Engineer: What is the target, and where does the binder sit?

Analyst: It is a DUF86 domain-containing protein from Archaeoglobales. An antibody Fv covers a mostly helical site, rich in charged side chains. Every structure and outcome here is a computational prediction, not an assay result.

Engineer: Here are the sequences, numbered sequentially along each chain rather than by an antibody scheme.

Target: MRESIKLYQHSERLKSEIMIGVRLVKALESLRDEEFDGGSKIVSEFFSALNVEVGIAYNSTKDERFREVYEIFSDVDPVEIDSTMEKLRRAMIIIANCALDAYEDLQRAGLFK

Starting design: VH: QVQLVETGGGLVQPGGSLRLSCEASEITLSDYSMTWVRQAPGKGLEWVSLIRRRGTIHLSDSLKGRFTVSRDNSKNTMNLEMNSLRAGDTAVYYCARTNPLLMDAMDVWGQGTTVTVSS VL: AIQLTQSPSSLSASVGDRVTITCQATHDILSELNWYQQKPGKAPKLLIYDFSKLHTGVPSRFSGSGFGTTFTFTISSLQPEDIATYFCHQAWSFPNIFGPGTKVEIK

Predicted starting complex, target first:
């Protein structure tokens, strides 16, 4: 189905982007003082851009799970490392389920081997 | 060379308490996340706890209420307070540096201190 | 909570043999799997982090692969000094558990 293709494409893209976020937050944790402060501003911009991508996925699919993810990322403060990591984990669980649902639909339609 | 040294192990009776310390040389512990791992005789590795560089503590669910992790920056040490000890807590206890640039892998380990809980 | 299994639990191989160990997770842990070597009576030593990256000073005969739930650790040509127990470890979700270990011996 065209709808399942959209869901799959957006979900797989967002999984990759969330993994990038994980790496950035862990790198931020290694920084000190002014480098940490500067790094946190850069990571904040990443989350802003990520949430634009989540909004695009919602508008494209109308799947409410993307709106849920949008809300998870709406109040990220990268200075709060553990809270930010938990938001990334929660979002990844949701997005991985979206990807799995789409994959199974496409597999039943004979689009995957 | 970066070194971690655990101290405070020993023989203790069931229900007793011990305090383990992990002292670092050549690094400042408050710059890193630190992990406690234990290994019962002949068994595998069991994650015990992590303290984040910025102070957040994660502790194994089965040990909550009995074990407490802390860090003393003035002494460059991490501590594990163990209470209500049981035979199942008998193990070698390792401290390890957890490196976020290595995706939270433990890249430096102490040699361990032995805790024996026995009547 | 995430659980890890390893197979085999033990193996014997000759010097020069290729050795393969598998780690299986009950949940997707992405790339957040590490491999440690523990020789008898010694503390563990990090070999591989982020599923496939060699830690500094680790010989190139060690490698890792996989993603998601299934990960493979390989020694391309077993050496006498590789007698040890090998553990996988996941760092994605707390508790950051270890696999049960695989004991490697020389025939």
């Amino acid at each position: 189905m065209r709808e399942s293709i959209k869901l799959y494409q957006h979900s797989e893209r967002l999984k990759s982007e969330i993994m990038i976020g994980v790496r950035l937050v862990k790198a931020l944790e290694s920084l000190r003082d002014e480098e940490f402060d500067g790094g946190s501003k850069i990571v904040s911009e990443f989350f802003s851009a990520l949430n634009v991508e989540v909004g695009i996925a919602y508008n494209s699919t109308k799947d409410e799970r993307f709106r849920e993810v949008y809300e998870i990322f709406s109040d990220v403060d990268p200075v709060e490392i553990d809270s930010t990591m938990e938001k990334l984990r929660r979002a990844m669980i949701i997005i991985a389920n979206c990807a799995l649902d789409a994959y199974e639909d496409l597999q039943r339609a004979g689009l995957f081997k | 060379q970066v070194q971690l040294v655990e101290t405070g192990g020993g023989l203790v009776q069931p229900g007793g308490s011990l305090r383990l310390s992990c002292e670092a040389s050549e690094i400042t512990l408050s710059d890193y996340s630190m992990t406690w791992v234990r290994q019962a005789p002949g068994k595998g590795l069991e994650w015990v706890s992590l303290i984040r560089r910025r102070g957040t503590i994660h502790l194994s669910d089965s040990l909550k209420g009995r074990f407490t992790v802390s860090r003393d920056n003035s002494k460059n040490t991490m501590n594990l307070e163990m209470n209500s000890l049981r035979a199942g807590d008998t193990a070698v206890y390792y401290c390890a540096r957890t490196n976020p640039l290595l995706m939270d892998a433990m890249d430096v380990w102490g040699q361990g201190t032995t805790v024996t809980v026995s009547s | 909570a995430i659980q890890l299994t390893q197979s085999p639990s033990s193996l014997s191989a000759s010097v020069g043999d290729r050795v393969t160990i598998t780690c299986q997770a009950t949940h997707d842990i992405l790339s957040e799997l590490n491999w440690y070597q523990q020789k008898p009576g010694k503390a563990p030593k990090l070999l591989i982090y982020d599923f496939s990256k060699l830690h500094t000073g680790v010989p190139s005969r060690f490698s890792g692969s996989g993603f998601g739930t299934t990960f493979t650790f390989t020694i391309s040509s077993l050496q006498p000094e590789d007698i040890a127990t090998y553990f996988c470890h996941q760092a994605w979700s707390f508790p950051n558990i270890f696999g049960p270990g695989t004991k490697v011996e020389i025939k």

In the first step, how would light D50G+K53R compare in affinity?

Analyst: Predicted affinity is comparable, so the starting sequence remains the working design. Light Asp50 in CDR-L2 forms a salt bridge with target Arg23, which glycine gives up, while light Arg53 sits near that like charge just as lysine does. The bridge may be dispensable.

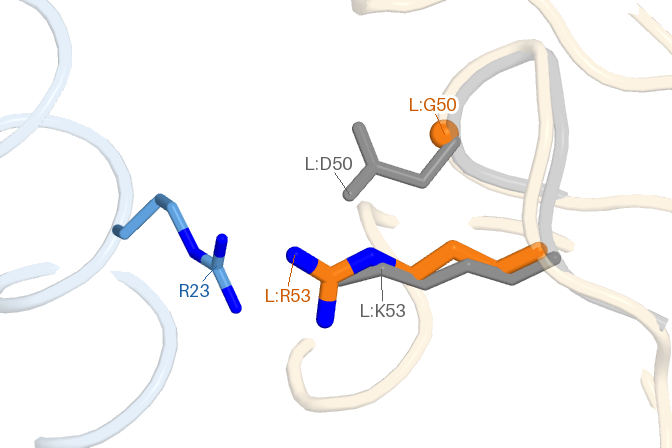
Light D50G+K53R beside target Arg23, with old side chains gray, new ones orange and target residues blue. Here and below, any dashes link polar atoms that lie close in one sampled model; the text goes by what most predictions agree on, which may be fewer bonds.

Engineer: How does heavy M103F stack up against the working design?

Analyst: Behind it, as modelled. Heavy Met103 in CDR-H3 lies against target Arg23 and Lys26. The variant has no reliable pose, so I can only infer that a flexible chain fits there better than a rigid ring.

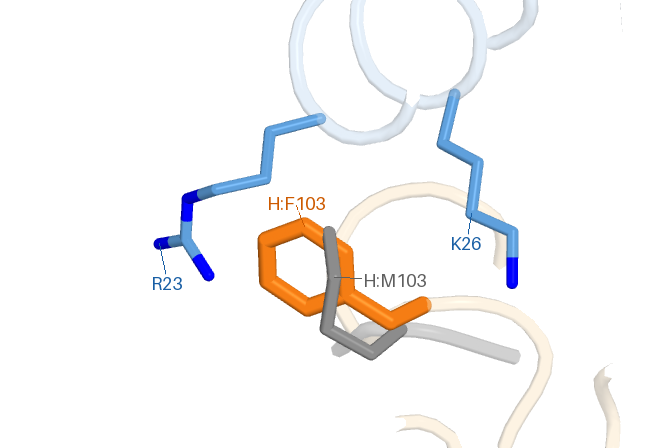
Heavy M103F with target Arg23 and Lys26.

Engineer: Say we introduce heavy P100L+L101R. Gain, loss or no real change?

Analyst: A predicted loss. In CDR-H3, heavy Pro100 rests on target Lys26, Glu29 and Ser30, and heavy Leu101 on Ala27 and Ser30. This variant cannot be placed with confidence either. Losing proline's rigidity or adding a charge could each disturb the fit.

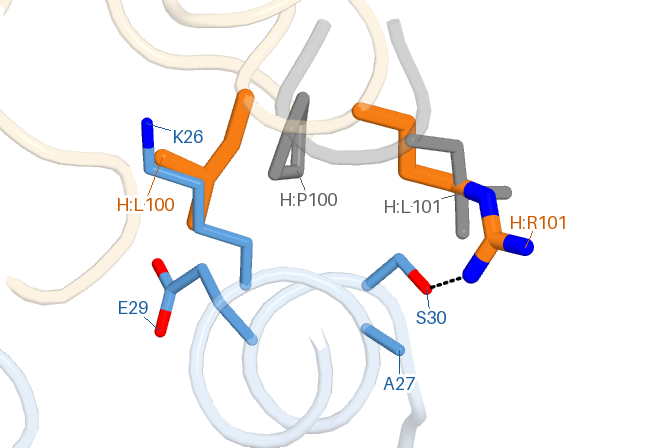
Heavy P100L+L101R with target Lys26, Ala27, Glu29 and Ser30.

Engineer: Is binding stronger or weaker with heavy S33V?

Analyst: Far stronger in the prediction, and this becomes the working design. Heavy Ser33 in CDR-H1 hydrogen-bonds to target Glu29, whereas valine only grazes it. Heavy Thr56 also loses its hydrogen bond to target Asp82. The contacts don't explain the gain, though valine might steady the loop.

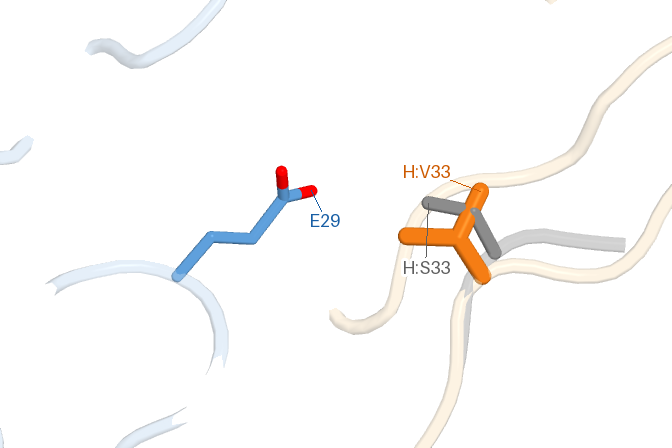
Heavy S33V with target Glu29.

Engineer: With light E32M, is binding tightened or loosened?

Analyst: Tightened, by the look of the model, so it is carried forward. Light Glu32 in CDR-L1 has a salt bridge with target Lys26, while methionine just brushes Val22 and Lys26. Heavy Asp104 already pairs with that lysine, so a second acid may not repay the cost of shedding its water.

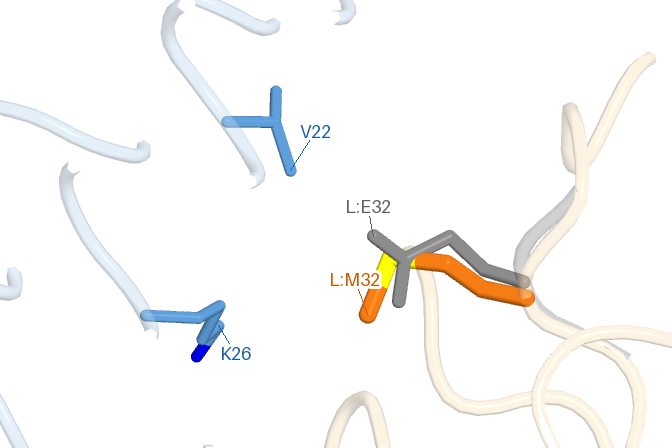
Light E32M with target Val22 and Lys26.

Engineer: Can heavy R53K+T56E be regarded as beneficial?

Analyst: Yes, it is predicted to help, and both join the working design. In CDR-H2, heavy Lys53 keeps arginine's hydrogen bonds to the backbone of target Glu29 and Leu31. Heavy Glu56 leans on target Asp82 as threonine does, despite the like charges of Glu80 and Asp82. Heavy Arg54 gains a hydrogen bond to the target's Val79 backbone, which may contribute, but neither substitution can be credited alone.

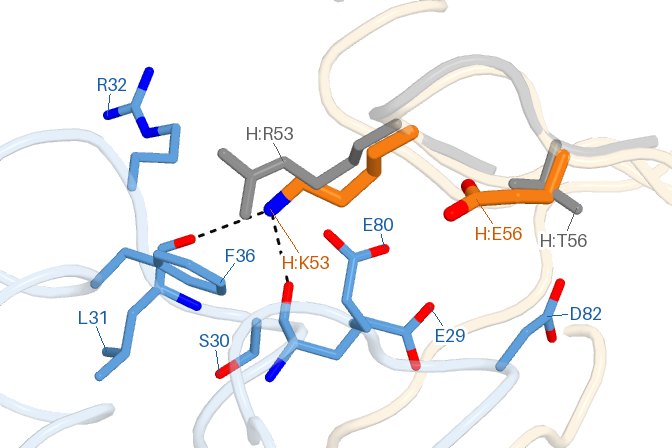
Heavy R53K+T56E with target Glu29, Leu31, Glu80, Asp82 and nearby residues.

Engineer: Imagine changing only heavy R52I. How would affinity compare?

Analyst: It is computed to be far lower. Heavy Arg52 in CDR-H2 forms salt bridges with target Glu29 and Asp82 and packs against Ile81 and Asp82. Isoleucine keeps only the Asp82 packing, and heavy Lys53 and Arg54 each lose a hydrogen bond to the target backbone. A short, branched chain probably cannot span this gap.

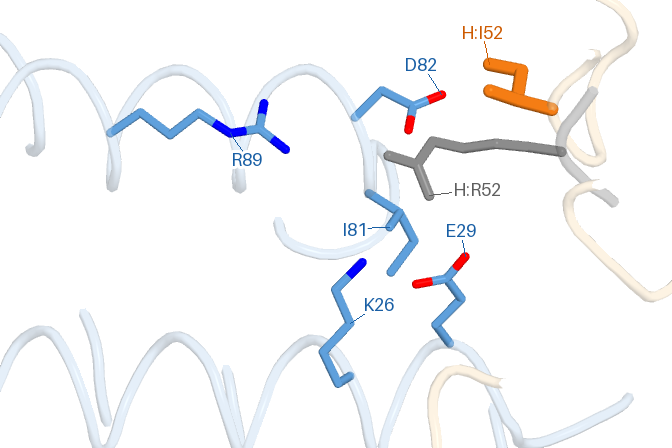
Heavy R52I with target Lys26, Glu29, Ile81, Asp82 and Arg89.

Engineer: Where does heavy D31G + light S93G stand on binding?

Analyst: Roughly level in the prediction, so the working design stays. Heavy Asp31 in CDR-H1 packs and forms a salt bridge with target Arg32, and glycine does neither. Light position 93 in CDR-L3 hardly reaches target Arg89 either way. This bridge also seems to add little.

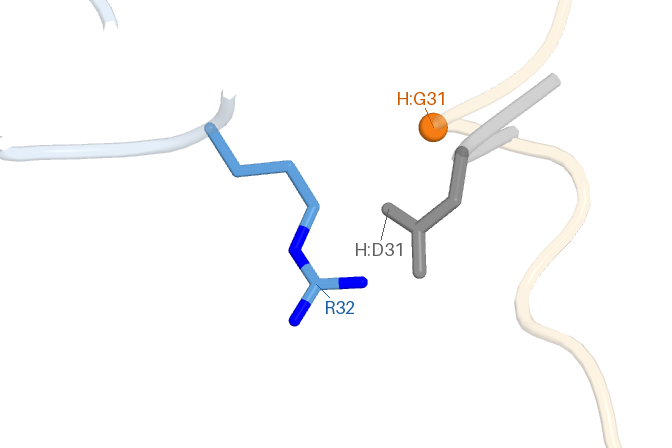
Heavy D31G with target Arg32.

Engineer: Would heavy K53Y+E56D bring a gain or a loss?

Analyst: A modelled loss. Heavy Tyr53 lies against target Arg32, giving up lysine's backbone hydrogen bonds. The shorter heavy Asp56 stays near the charge of target Asp82 without packing on it. Heavy Arg54 also trades its bond to target Val79 and its salt bridge with Glu80 for contact with Phe36. The thinner polar network is a plausible cause.

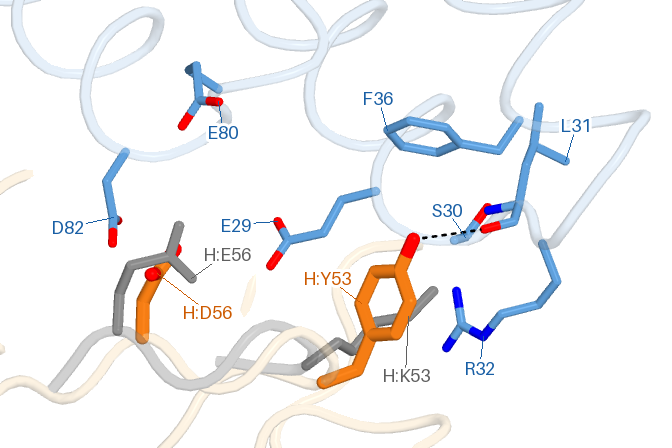
Heavy K53Y+E56D with target Glu29, Leu31, Arg32, Phe36, Glu80 and Asp82 among those drawn.

Engineer: Stronger or weaker for heavy K53R+H58Y?

Analyst: Predicted binding is much weaker. Heavy Arg53 retains the backbone hydrogen bonds but approaches the like charge of target Arg32. Heavy Tyr58, like histidine, hydrogen-bonds to and packs against target Asp82. Farther off, light Phe67 and Trp92 lose contact with target Met19 and Met92, respectively. Earlier working designs tolerate Arg53, so I suspect the bulkier Tyr58, but it isn't isolated.

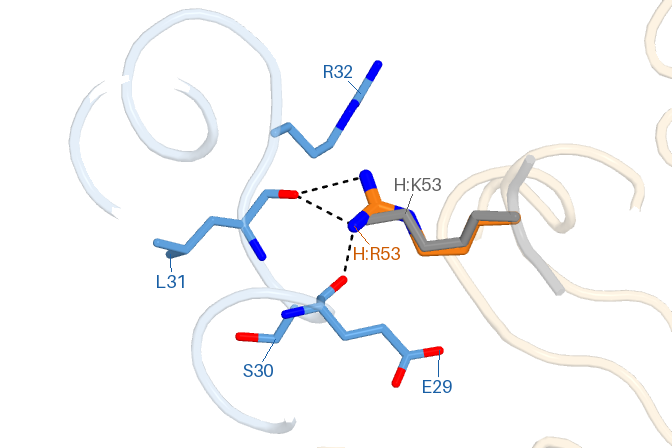
Heavy K53R with target Glu29, Ser30, Leu31 and Arg32.

Engineer: Does heavy R52L+L101Y tighten or loosen binding?

Analyst: It loosens it greatly in the model, and the pose shifts. Heavy Leu52 loses both salt bridges and scarcely meets target Glu29. Heavy Tyr101 exchanges packing on target Ser30 for glancing contact with Ala27 and Leu31. The backbone bonds to target Glu29 and Leu31 pass from heavy Lys53 to Arg54. This resembles the R52I outcome, though the tyrosine may contribute.

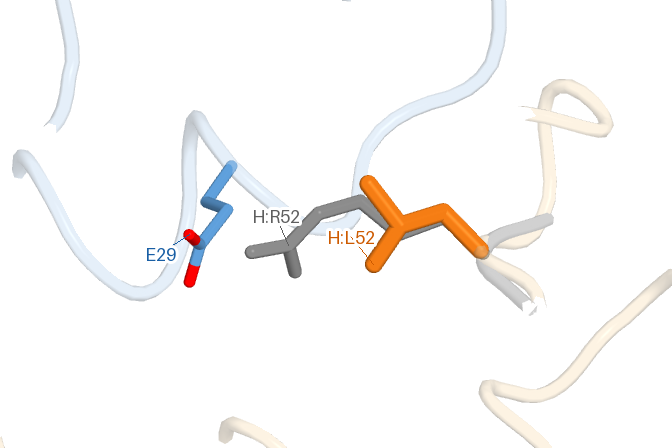
Heavy R52L with target Glu29, the old binder laid onto the new pose.

Engineer: Is heavy P100W beneficial for engaging the target?

Analyst: No, it is predicted to be highly detrimental. Heavy Pro100 nestles against target Lys26 and Glu29, and no trustworthy pose emerges with tryptophan. As with the variant carrying leucine here, the loop may miss proline's compact, rigid ring.

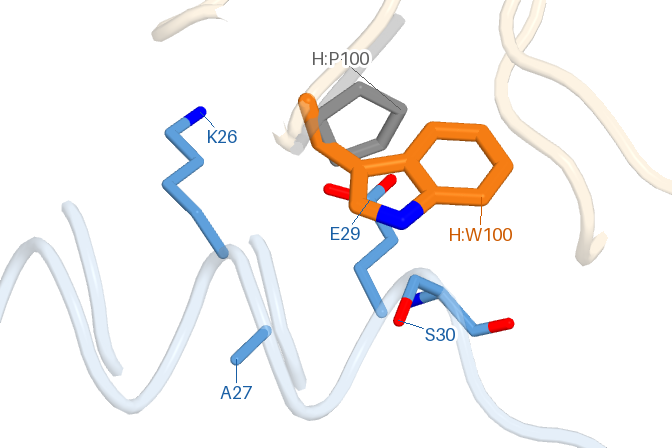
Heavy P100W with target Lys26, Ala27, Glu29 and Ser30.

Engineer: What would heavy R54H + light K53W do to affinity?

Analyst: Lower it, by prediction. Heavy His54 contacts target Phe36 in place of arginine's bond to the Val79 backbone and salt bridge with Glu80. Light Trp53 removes a like charge near target Arg23 but finds no lasting contact, and light Ser31 loses its hydrogen bond to Arg23. Either side could be responsible.

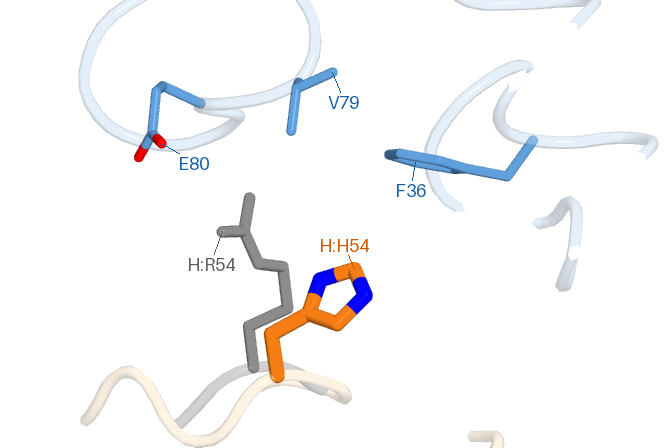
Heavy R54H with target Phe36, Val79 and Glu80.

Engineer: How does heavy N99E + light L30F measure up?

Analyst: It comes out ahead in predicted binding and becomes the working design. Heavy Asn99 in CDR-H3 has no consistent contact, and glutamate only skims target Ser30. Light Phe30 in CDR-L1 covers target Met19 and Met92 as leucine does, while framework light Phe67 leaves Met19. An aromatic ring may suit those methionines better, though the pair shares the credit.

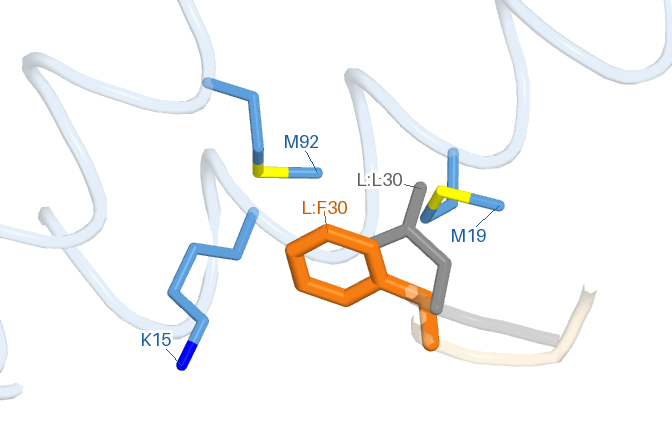
Light L30F with target Lys15, Met19 and Met92.

Engineer: Say we make light F94V. Gain, loss or no change?

Analyst: A computed loss. Light Phe94 in CDR-L3 packs against target Arg89, while valine makes no stable contact. An arginine can lie along an aromatic face, which valine lacks, and that likely matters here.

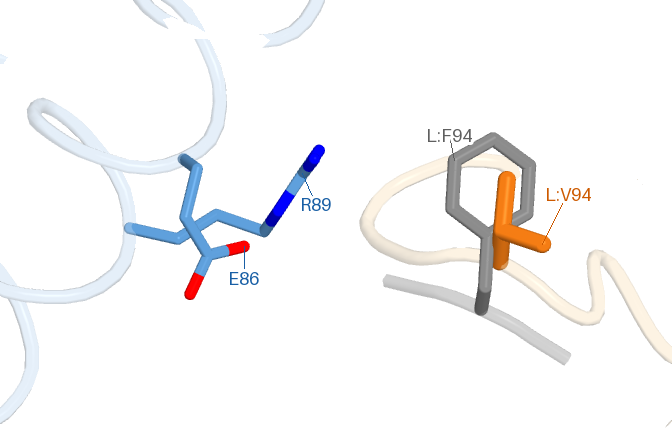
Light F94V with target Glu86 and Arg89.

Engineer: Is heavy Y32Q+R52Y stronger or weaker?

Analyst: Neither: predicted binding is about equal, and the working design stays. Heavy position 32 in CDR-H1 has no persistent contact before or after. Heavy Tyr52 loses the salt bridges but packs against target Glu29, Ile81 and Asp82, and removes a like charge near Lys26 and Arg89. Set beside isoleucine and leucine, this suggests reach matters more than charge.

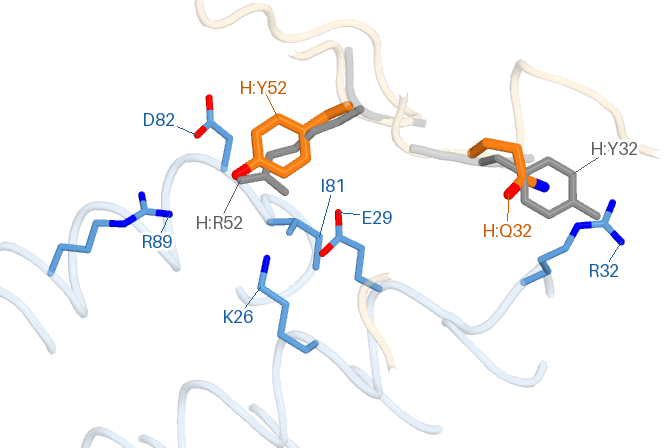
Heavy Y32Q+R52Y with target Glu29, Ile81, Asp82 and surrounding residues.

Engineer: Which design is best overall?

Analyst: The one carrying heavy S33V+R53K+T56E+N99E and light L30F+E32M. It is predicted to bind far better than the start, with a confidently modelled interface.

Final design: VH: QVQLVETGGGLVQPGGSLRLSCEASEITLSDYVMTWVRQAPGKGLEWVSLIRKRGEIHLSDSLKGRFTVSRDNSKNTMNLEMNSLRAGDTAVYYCARTEPLLMDAMDVWGQGTTVTVSS VL: AIQLTQSPSSLSASVGDRVTITCQATHDIFSMLNWYQQKPGKAPKLLIYDFSKLHTGVPSRFSGSGFGTTFTFTISSLQPEDIATYFCHQAWSFPNIFGPGTKVEIK

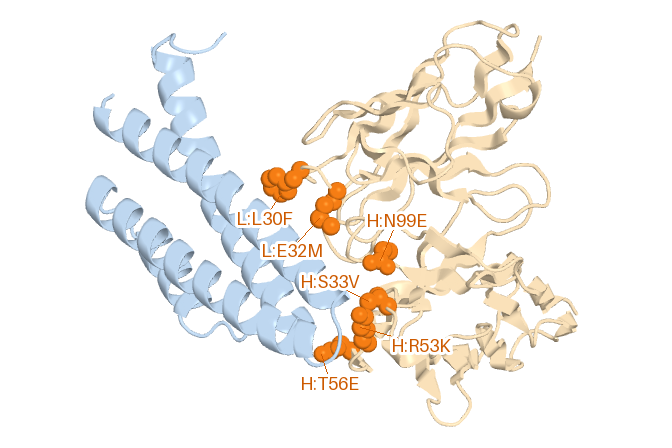
The final complex, target pale blue and binder pale orange, with side chains that differ from the start as orange spheres.

Engineer: So what does this target want from a binder?

Analyst: The predictions favor heavy Pro100, Leu101 and Met103 fitted along the target helix from Arg23 to Ser30, and valine at heavy 33 beside Glu29. Heavy 52 needs a long side chain, arginine or apparently tyrosine, spanning target Glu29 and Asp82. Around it, they favor heavy Lys53 bonding to the target backbone, Glu56 and His58 against target Asp82, and retaining Arg54, although its contacts vary. On the light chain, they favor aromatic Phe30, Trp92 and Phe94 over target Met19, Met92 and Arg89, and methionine over glutamate at 32.

They disfavor large rings at heavy 100 and 103, short branched chains at heavy 52 and a small residue at light 94. A salt bridge alone seems a poor reason to keep a residue, since several can go without predicted cost.